A proline caps the C terminus of this target, a PemK/MazF family toxin from a type II toxin-antitoxin system of Halobacteria. Its ring lies at one end of a largely nonpolar site, which also includes a basic arginine and lysine.

Target sequence: MSKLSAGDVCWAQDPTEAHSQRPVVVLAHETHPFSATDCTVMCIGTSAGKYHQTTPELTEKHLDGISFGNASYLMPWALYTIPPATVLNGATKGELTQEGRTLLKKSLISLVP

Starting minibinder, 63 residues: MSEDLTREEAIEAADRPLDVAEETGDEDYGRLAFAIYLVLLDEEDDPEVREAFEEAKRRYRRR

This is the structural model for those sequences.
């Protein structure tokens, strides 16, 4: 069983259902507020998608162990609870750097009314 | 303008979207609130933040 931790960046069945697969950032696994087994994740989008002008771009300084072929953005409004089984175990797994974690926090704060 | 939030400011920042979720029924704001708490707890396991998070969960369940 692959253990998921806060800050992990991995591919999953697309929680938005716009595509078959989508990269996500894990925010929590075992500390999920309403499920002992599910993960809270934030979706990552590409520049070909429609979600990028209010969201920060992920670049090489924000990521470790994973890279994307297109410009990629955090989608702080796209927060989902997913079963760990929907994470694609055969795909590359990486993690946010400290700069990536700082960006993650700022992206969420930017949406606070 | 300050770039960093104090602990109290961060908790207030999470609680504002939770208030909106309760008032409007918009679950996206509830998810935002919990995401902020999760990031804060991952940054530092602070007892005050943890208590605020537990209270937020109780509020959300009651709505």
């Amino acid at each position: 069983m692959s253990k998921l931790s806060a800050g992990d960046v991995c591919w999953a069945q697309d929680p938005t259902e716009a595509h078959s697969q989508r990269p996500v950032v894990v925010l929590a696994h075992e500390t999920h507020p309403f499920s002992a087994t599910d993960c809270t994740v934030m979706c990552i989008g590409t520049s070909a998608g429609k979600y990028h002008q209010t969201t920060p771009e992920l670049t090489e300084k924000h990521l470790d162990g994973i890279s994307f072929g297109n410009a990629s953005y955090l989608m702080p409004w796209a927060l989902y609870t997913i079963p760990p089984a929907t994470v694609l175990n055969g795909a590359t797994k990486g993690e946010l750097t400290q700069e990536g974690r700082t960006l993650l926090k700022k992206s969420l704060i930017s949406l606070v009314p | 303008m300050s770039e960093d939030l104090t602990r109290e400011e961060a908790i207030e920042a999470a609680d504002r979207p939770l208030d909106v979720a309760e008032e409007t029924g918009d679950e996206d704001y509830g998810r935002l609130a919990f995401a902020i708490y999760l990031v804060l707890l991952d940054e530092e396991d602070d007892p005050e933040v943890r208590e605020a998070f537990e209270e937020a969960k109780r509020r959300y369940r009651r709505r």

All structures and binding changes here are computed by a model, and none is measured.

The binder has three helices. Helix 2 lies against target Leu79 and the target helix running through Arg101 to Leu111. Helix 1 meets the target's tail, Val112 and Pro113, while helix 3 reaches the target loop bearing Pro33 and Phe34.

## Trial 1: Positions 17, 29 and 34

P17L+Y29V+F34Y greatly reduces predicted binding. Binder Pro17 and Tyr29 both rest on target Pro113, which neither replacement reaches, and binder Arg16 loses its hydrogen bond to that proline's backbone. The new Tyr34 keeps target Phe34 but drops Pro33. Loosening both flanks together may explain the loss.

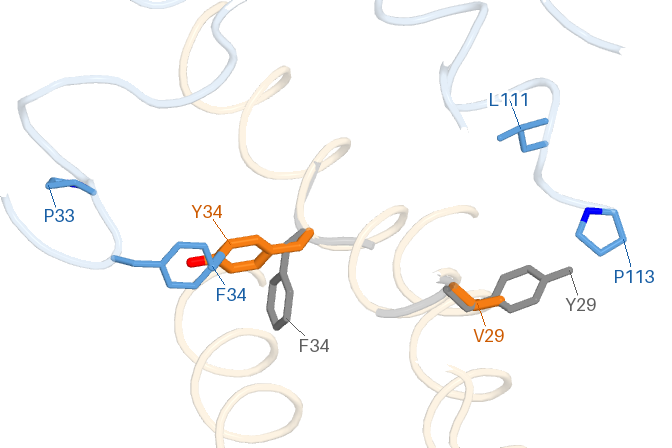
F34Y and Y29V near target Pro33, Phe34 and Pro113, with old side chains gray, new ones orange and target residues blue. The close-ups each come from a single predicted structure, whose polar contacts are dashed; the text goes by what most predictions agree on, which may be fewer bonds.

## Trial 2: Positions 13 and 39

With A13V+V39A, predicted affinity decreases. On helix 1, Val13 turns a glancing touch into packing against target Ile109 and Val112. On helix 2, however, the shorter Ala39 loses target Leu104, and binder Ile36 slips off Ile109. The added packing apparently does not repay these losses.

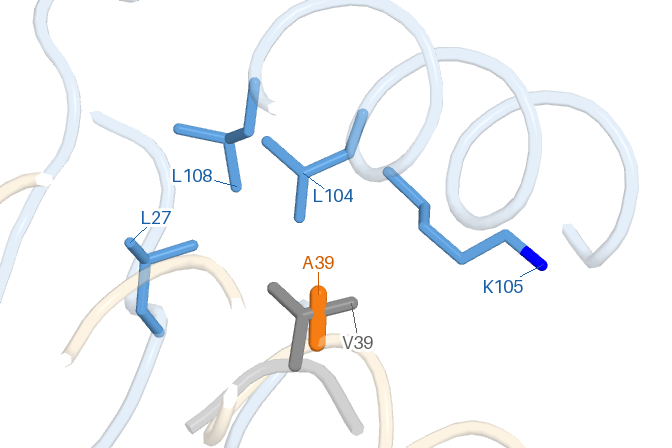
V39A beside target Leu104, Lys105 and Leu108.

## Trial 3: Positions 42, 57 and 60

D42L+K57I+Y60L comes out far behind in the prediction. Leu42 still touches target Ala6 and Arg101, but without a charge it cannot replace the aspartate's salt bridge. On helix 3, Ile57 keeps target Pro33, while Leu60 only grazes target Phe34. The lost charge pair and aromatic packing may both contribute.

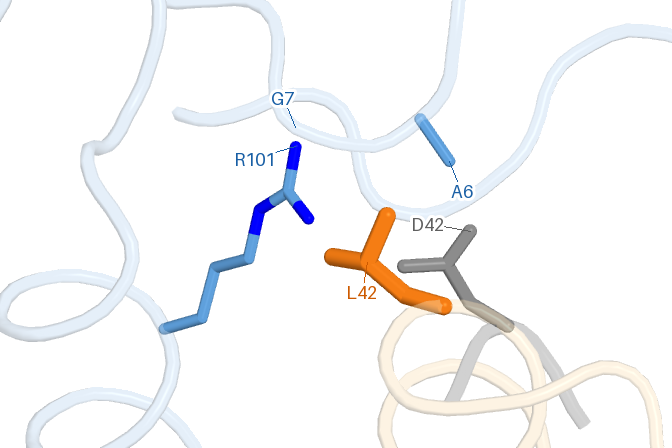
D42L beside target Ala6 and Arg101.

## Trial 4: Positions 17, 32 and 61

P17W+L32M+R61I is predicted to be strongly deleterious. Beforehand, binder Pro17 meets the target's tail, Leu32 sits against target Leu108 and Leu111, and Arg61 touches target Phe34. The variant cannot be placed reliably, so there are no new contacts to explain the result.

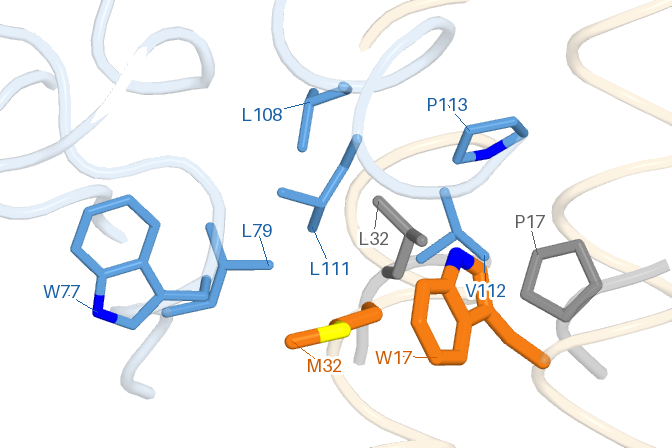
L32M and P17W near target Leu108, Leu111, Val112 and Pro113.

## Trial 5: Positions 13 and 39

After A13F+V39L, predicted affinity decreases sharply, and the binding arrangement becomes uncertain. Both mutations add bulk, one near target Ile109 and Val112, the other where valine meets target Leu104 and Lys105. Crowding is a possible cause.

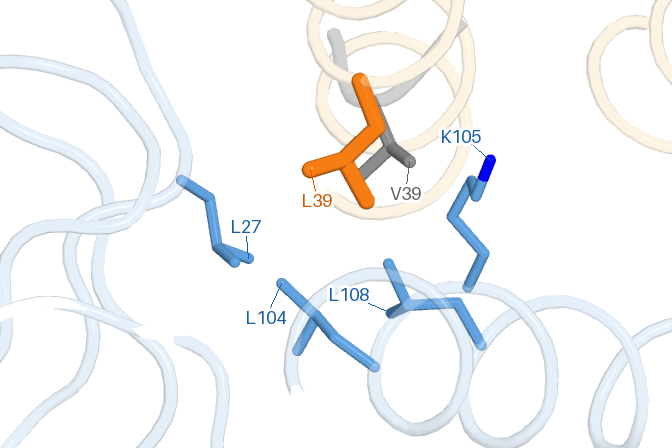
V39L beside target Leu27, Leu104 and Lys105.

## Trial 6: Positions 13 and 29

A13F+Y29F leaves predicted binding much reduced. Phe29 preserves the contact with target Pro113, and Phe13 reaches target Ile109. Yet binder Ile36 loses that same isoleucine, and the Arg16 hydrogen bond to the tail disappears. The large ring at position 13 may displace existing packing.

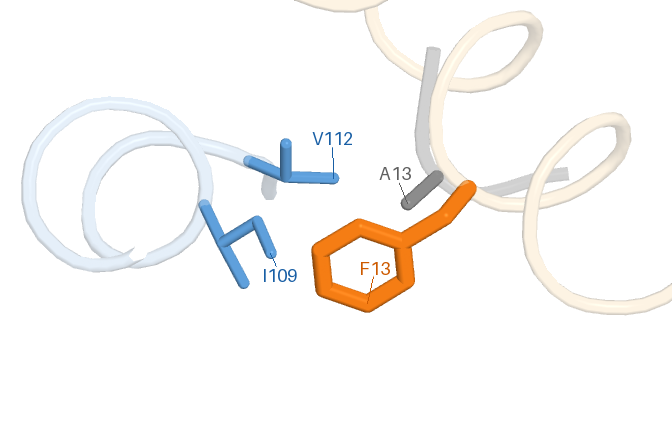
A13F beside target Ile109 and Val112.

## Trial 7: Positions 29, 53 and 57

Y29V+F53I+K57Y falls far behind in the prediction and yields no dependable complex. It removes the binder rings that meet target Pro113 and Pro33, and replaces a lysine that also touches Pro33. Aromatic faces pack well against proline, so their removal could matter.

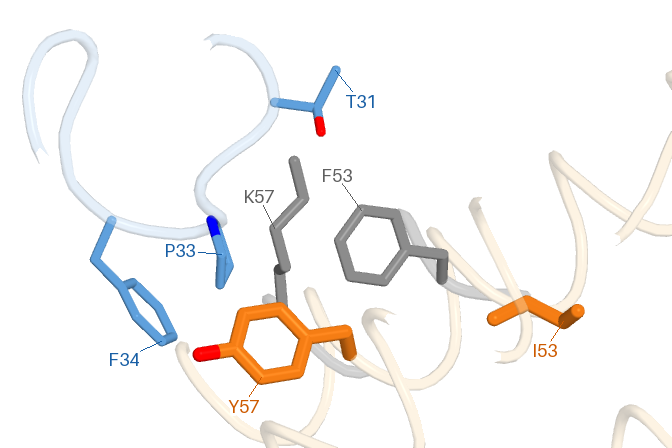
K57Y and F53I, overlaid on the earlier design's pose, near target Pro33 and Phe34.

## Trial 8: Positions 32 and 39

For L32W+V39E, predicted binding is greatly reduced, with no clear docking position. Tryptophan may be too large for leucine's place against target Leu108 and Leu111. Glutamate could in principle pair with target Lys105, but it also brings charge to where valine covers nonpolar Leu104.

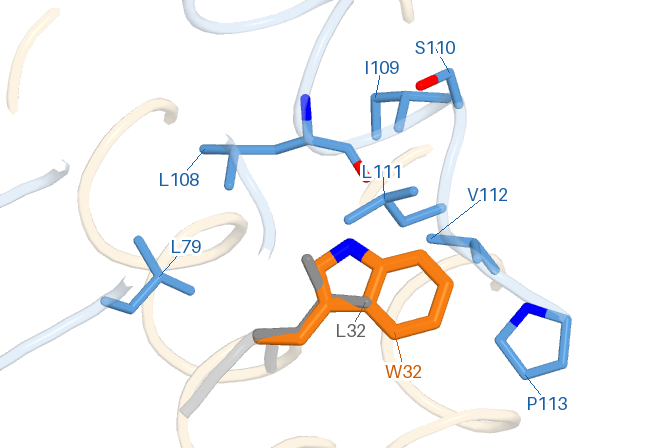
L32W, overlaid on the earlier design's pose, near target Leu79, Leu108 and Leu111.

## Trial 9: Positions 31, 33 and 38

R31L+A33S+L38F improves predicted binding. Phe38 keeps the leucine's contacts with target Ala28 and Thr40 and extends to Leu27. Leu31 meets target Leu79 as arginine did, now without a charge, while Ser33 makes no lasting target contact. A fuller nonpolar fit along helix 2 is a plausible reason, though no single mutation can take the credit. All three carry forward into the best design so far.

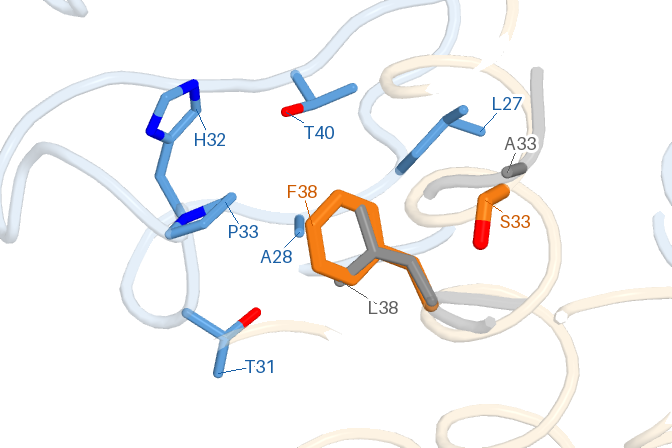
L38F and A33S, with target Leu27, Ala28 and Thr40.

## Trial 10: Positions 16 and 60

With R16K+Y60F, predicted affinity decreases steeply from the best design so far. Lys16 touches target Val112 and hydrogen-bonds to the Pro113 backbone, and Phe60 retains target Phe34. However, neither binder position 16 nor Tyr29 now packs against Pro113, which may be why such conservative swaps cost so much.

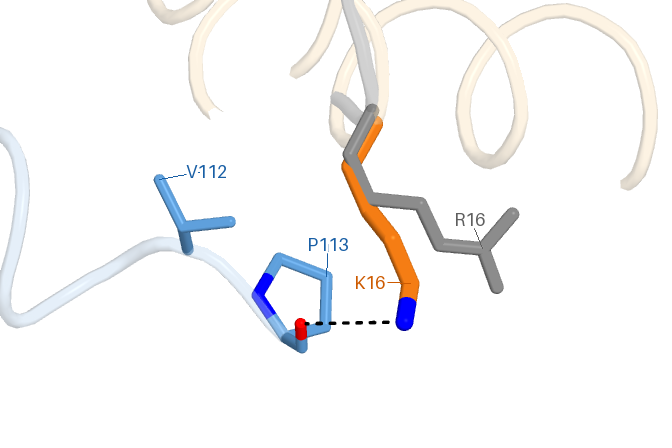
R16K beside target Val112 and Pro113.

## Trial 11: Positions 13 and 35

A13Q+A35V is predicted to be highly deleterious, leaving the binder's placement unresolved. Binder Ala35 nestles against target Leu79 and Leu108, where a branched valine may not fit. Gln13 also brings a longer, polar side chain near target Ile109 and Val112, so either mutation could be responsible.

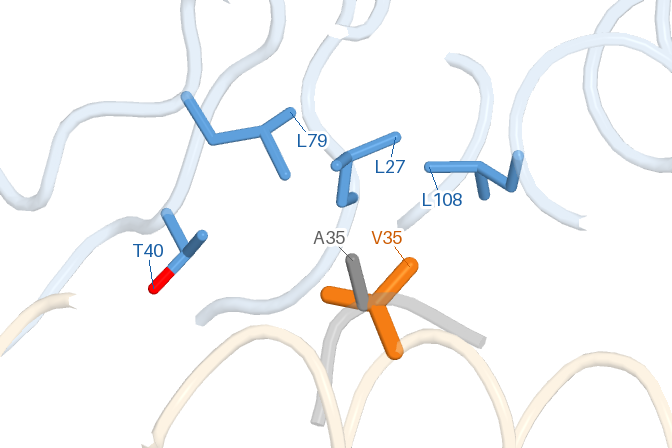
A35V beside target Leu79 and Leu108.

## Trial 12: Positions 36 and 38

I36V+F38N sharply reduces predicted binding, and the model settles on no trustworthy complex. Valine shortens the side chain that meets target Ile109, while asparagine puts a small amide where a ring covered target Leu27, Ala28 and Thr40. Both probably deprive helix 2 of nonpolar packing.

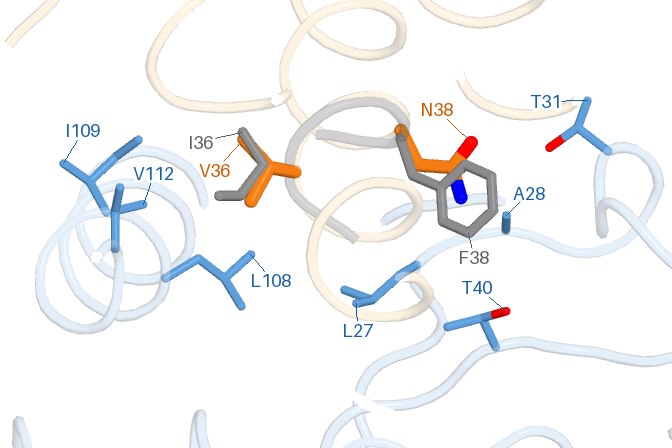
F38N and I36V, overlaid on the earlier design's pose, near target Leu27, Ala28, Thr40 and Ile109.

## Trial 13: Positions 38, 53 and 60

F38L+F53R+Y60Q comes out far behind in the prediction, with an uncertain binding geometry. Position 38 returns to the starting leucine, and position 60 loses the ring that meets target Phe34. Binder Phe53 has no stable target contact at this stage, but arginine there might disturb the binder's own fold.

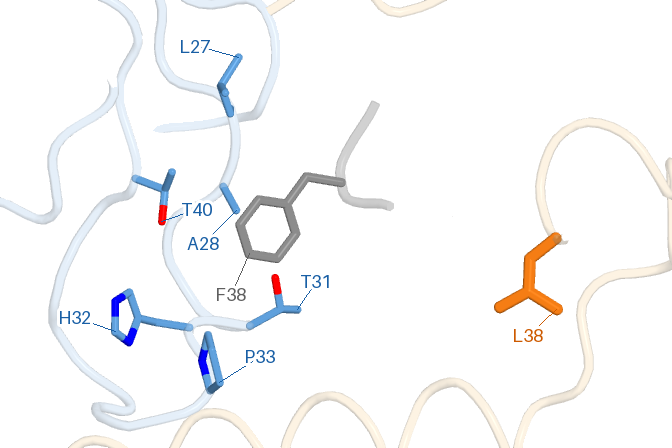
F38L, overlaid on the earlier design's pose, near target Leu27, Ala28 and Thr40.

## Trial 14: Positions 21 and 49

With A21F+V49I, predicted affinity increases. These positions, on helices 1 and 3, make no persistent target contact before or after, so the interface does not explain the gain. Larger nonpolar side chains might brace the helical bundle. Both mutations join the best design so far.

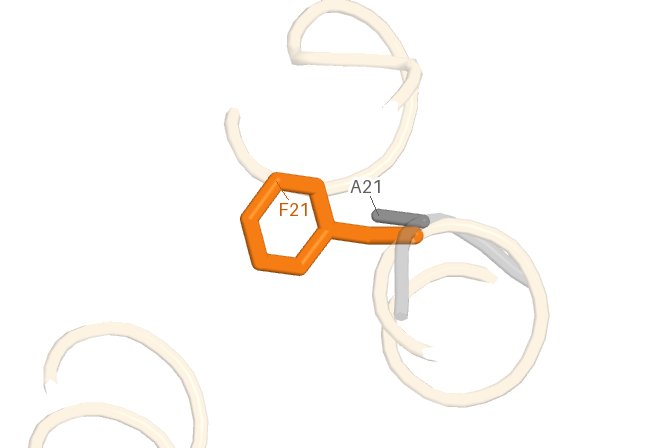
A21F, with no target residue near enough to draw.

## Trial 15: Positions 5 and 36

L5W+I36Y is predicted to be strongly deleterious. Previously, binder Ile36 sits against target Ile109, which Leu5 only brushes from its loop. Two large aromatic groups may overcrowd this spot, although the modelled complex is too uncertain to show it.

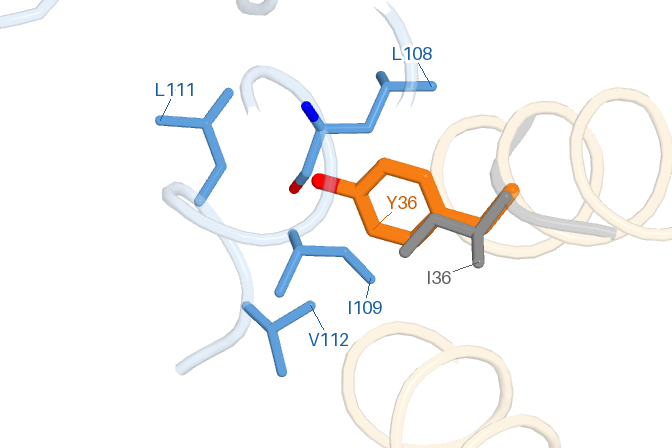
I36Y beside target Leu108, Ile109 and Val112.

## Trial 16: Positions 16 and 50

R16E+R50Y reduces predicted binding. Glu16 keeps target Val112 but loses Pro113, as does binder Pro17. Position 50 has no steady hold on the target in either form. Weaker packing on the terminal proline is a likely contributor, and glutamate might also repel the chain's terminal carboxylate.

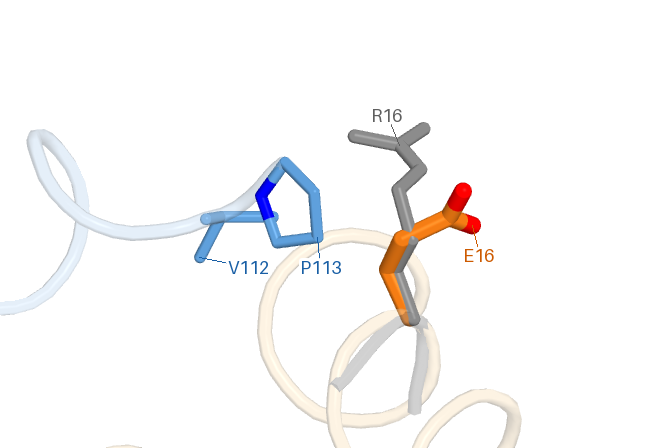
R16E beside target Val112 and Pro113.

## Trial 17: Positions 32 and 43

After L32F+E43Y, predicted affinity decreases greatly, and no reliable arrangement emerges. Binder Leu32 fits among target Leu79, Leu108 and Leu111, where a rigid ring may be hard to accommodate. Tyrosine also lacks the charge behind the salt bridge from binder Glu43 to target Lys105.

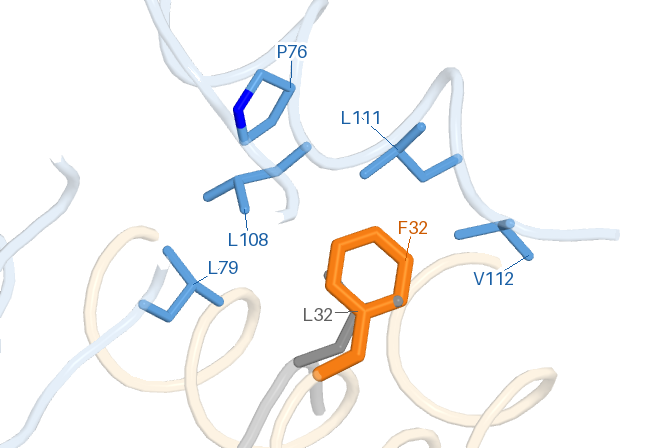
L32F beside target Leu79, Leu108 and Leu111.

## Trial 18: Positions 1 and 30

M1S+G30A comes out ahead in the prediction, and both mutations are kept. Neither position engages the target steadily before or after, so contacts offer no explanation. Alanine favors helices more than glycine does and may stabilize helix 2, but its effect is not separated from that of Ser1.

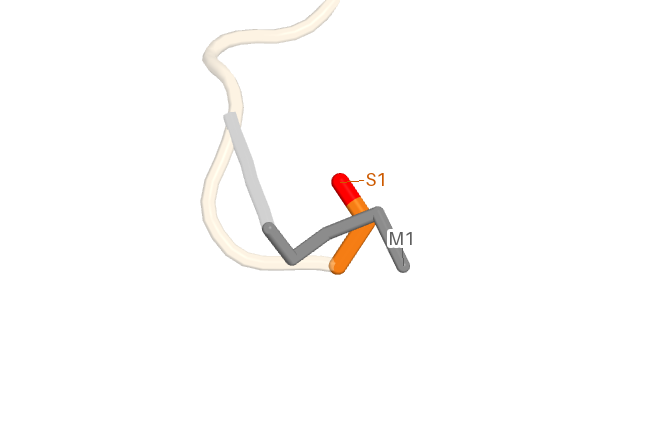
M1S, with no target residue near enough to draw.

## The resulting design

The overall best is the design from trial 18, carrying M1S+A21F+G30A+R31L+A33S+L38F+V49I. Its predicted binding is greatly improved over the start, and its interface is modelled with confidence.

Final sequence: SSEDLTREEAIEAADRPLDVFEETGDEDYALLSFAIYFVLLDEEDDPEIREAFEEAKRRYRRR

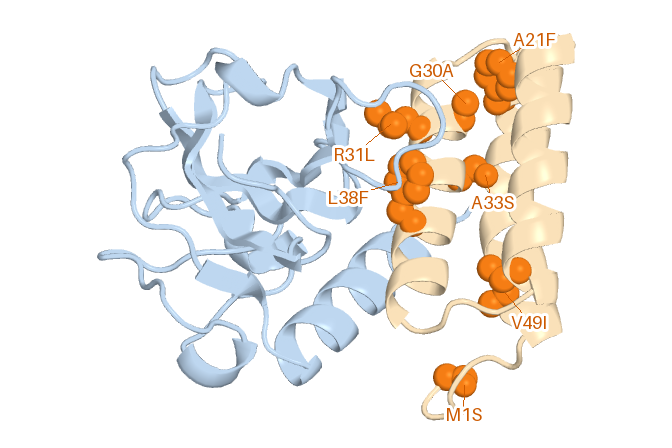
The whole final complex, with the target pale blue, the binder pale orange and side chains that differ from the start as orange spheres.

## What this target wants

Because every trial combines mutations, preferences at single positions remain inferences. The predictions favor a closely fitted nonpolar face on binder helix 2. That means leucine at 31 against target Leu79, leucine at 32 against Leu108 and Leu111, a small alanine at 35, isoleucine at 36 against Ile109, and valine at 39 against Leu104 and Lys105. Position 38 accommodates phenylalanine, which in the final complex covers target Leu27, Ala28, Pro33 and Thr40. Acidic residues at binder positions 42 and 43 pair with target Arg101 and Lys105.

On the flanks, the predictions favor keeping binder Arg16, Pro17, Val20 and Tyr29 around target Pro113, with binder Phe34 against target Phe34 and binder Lys57 against target Pro33. Away from the interface, they favor combinations that may firm up the binder's fold.

The mutations to avoid, on these predictions, are those that enlarge binder positions 13, 32, 35, 36 or 39, trim or add polarity to the nonpolar contacts at 36, 38 and 39, remove either salt bridge, or loosen the packing around the target's terminal proline.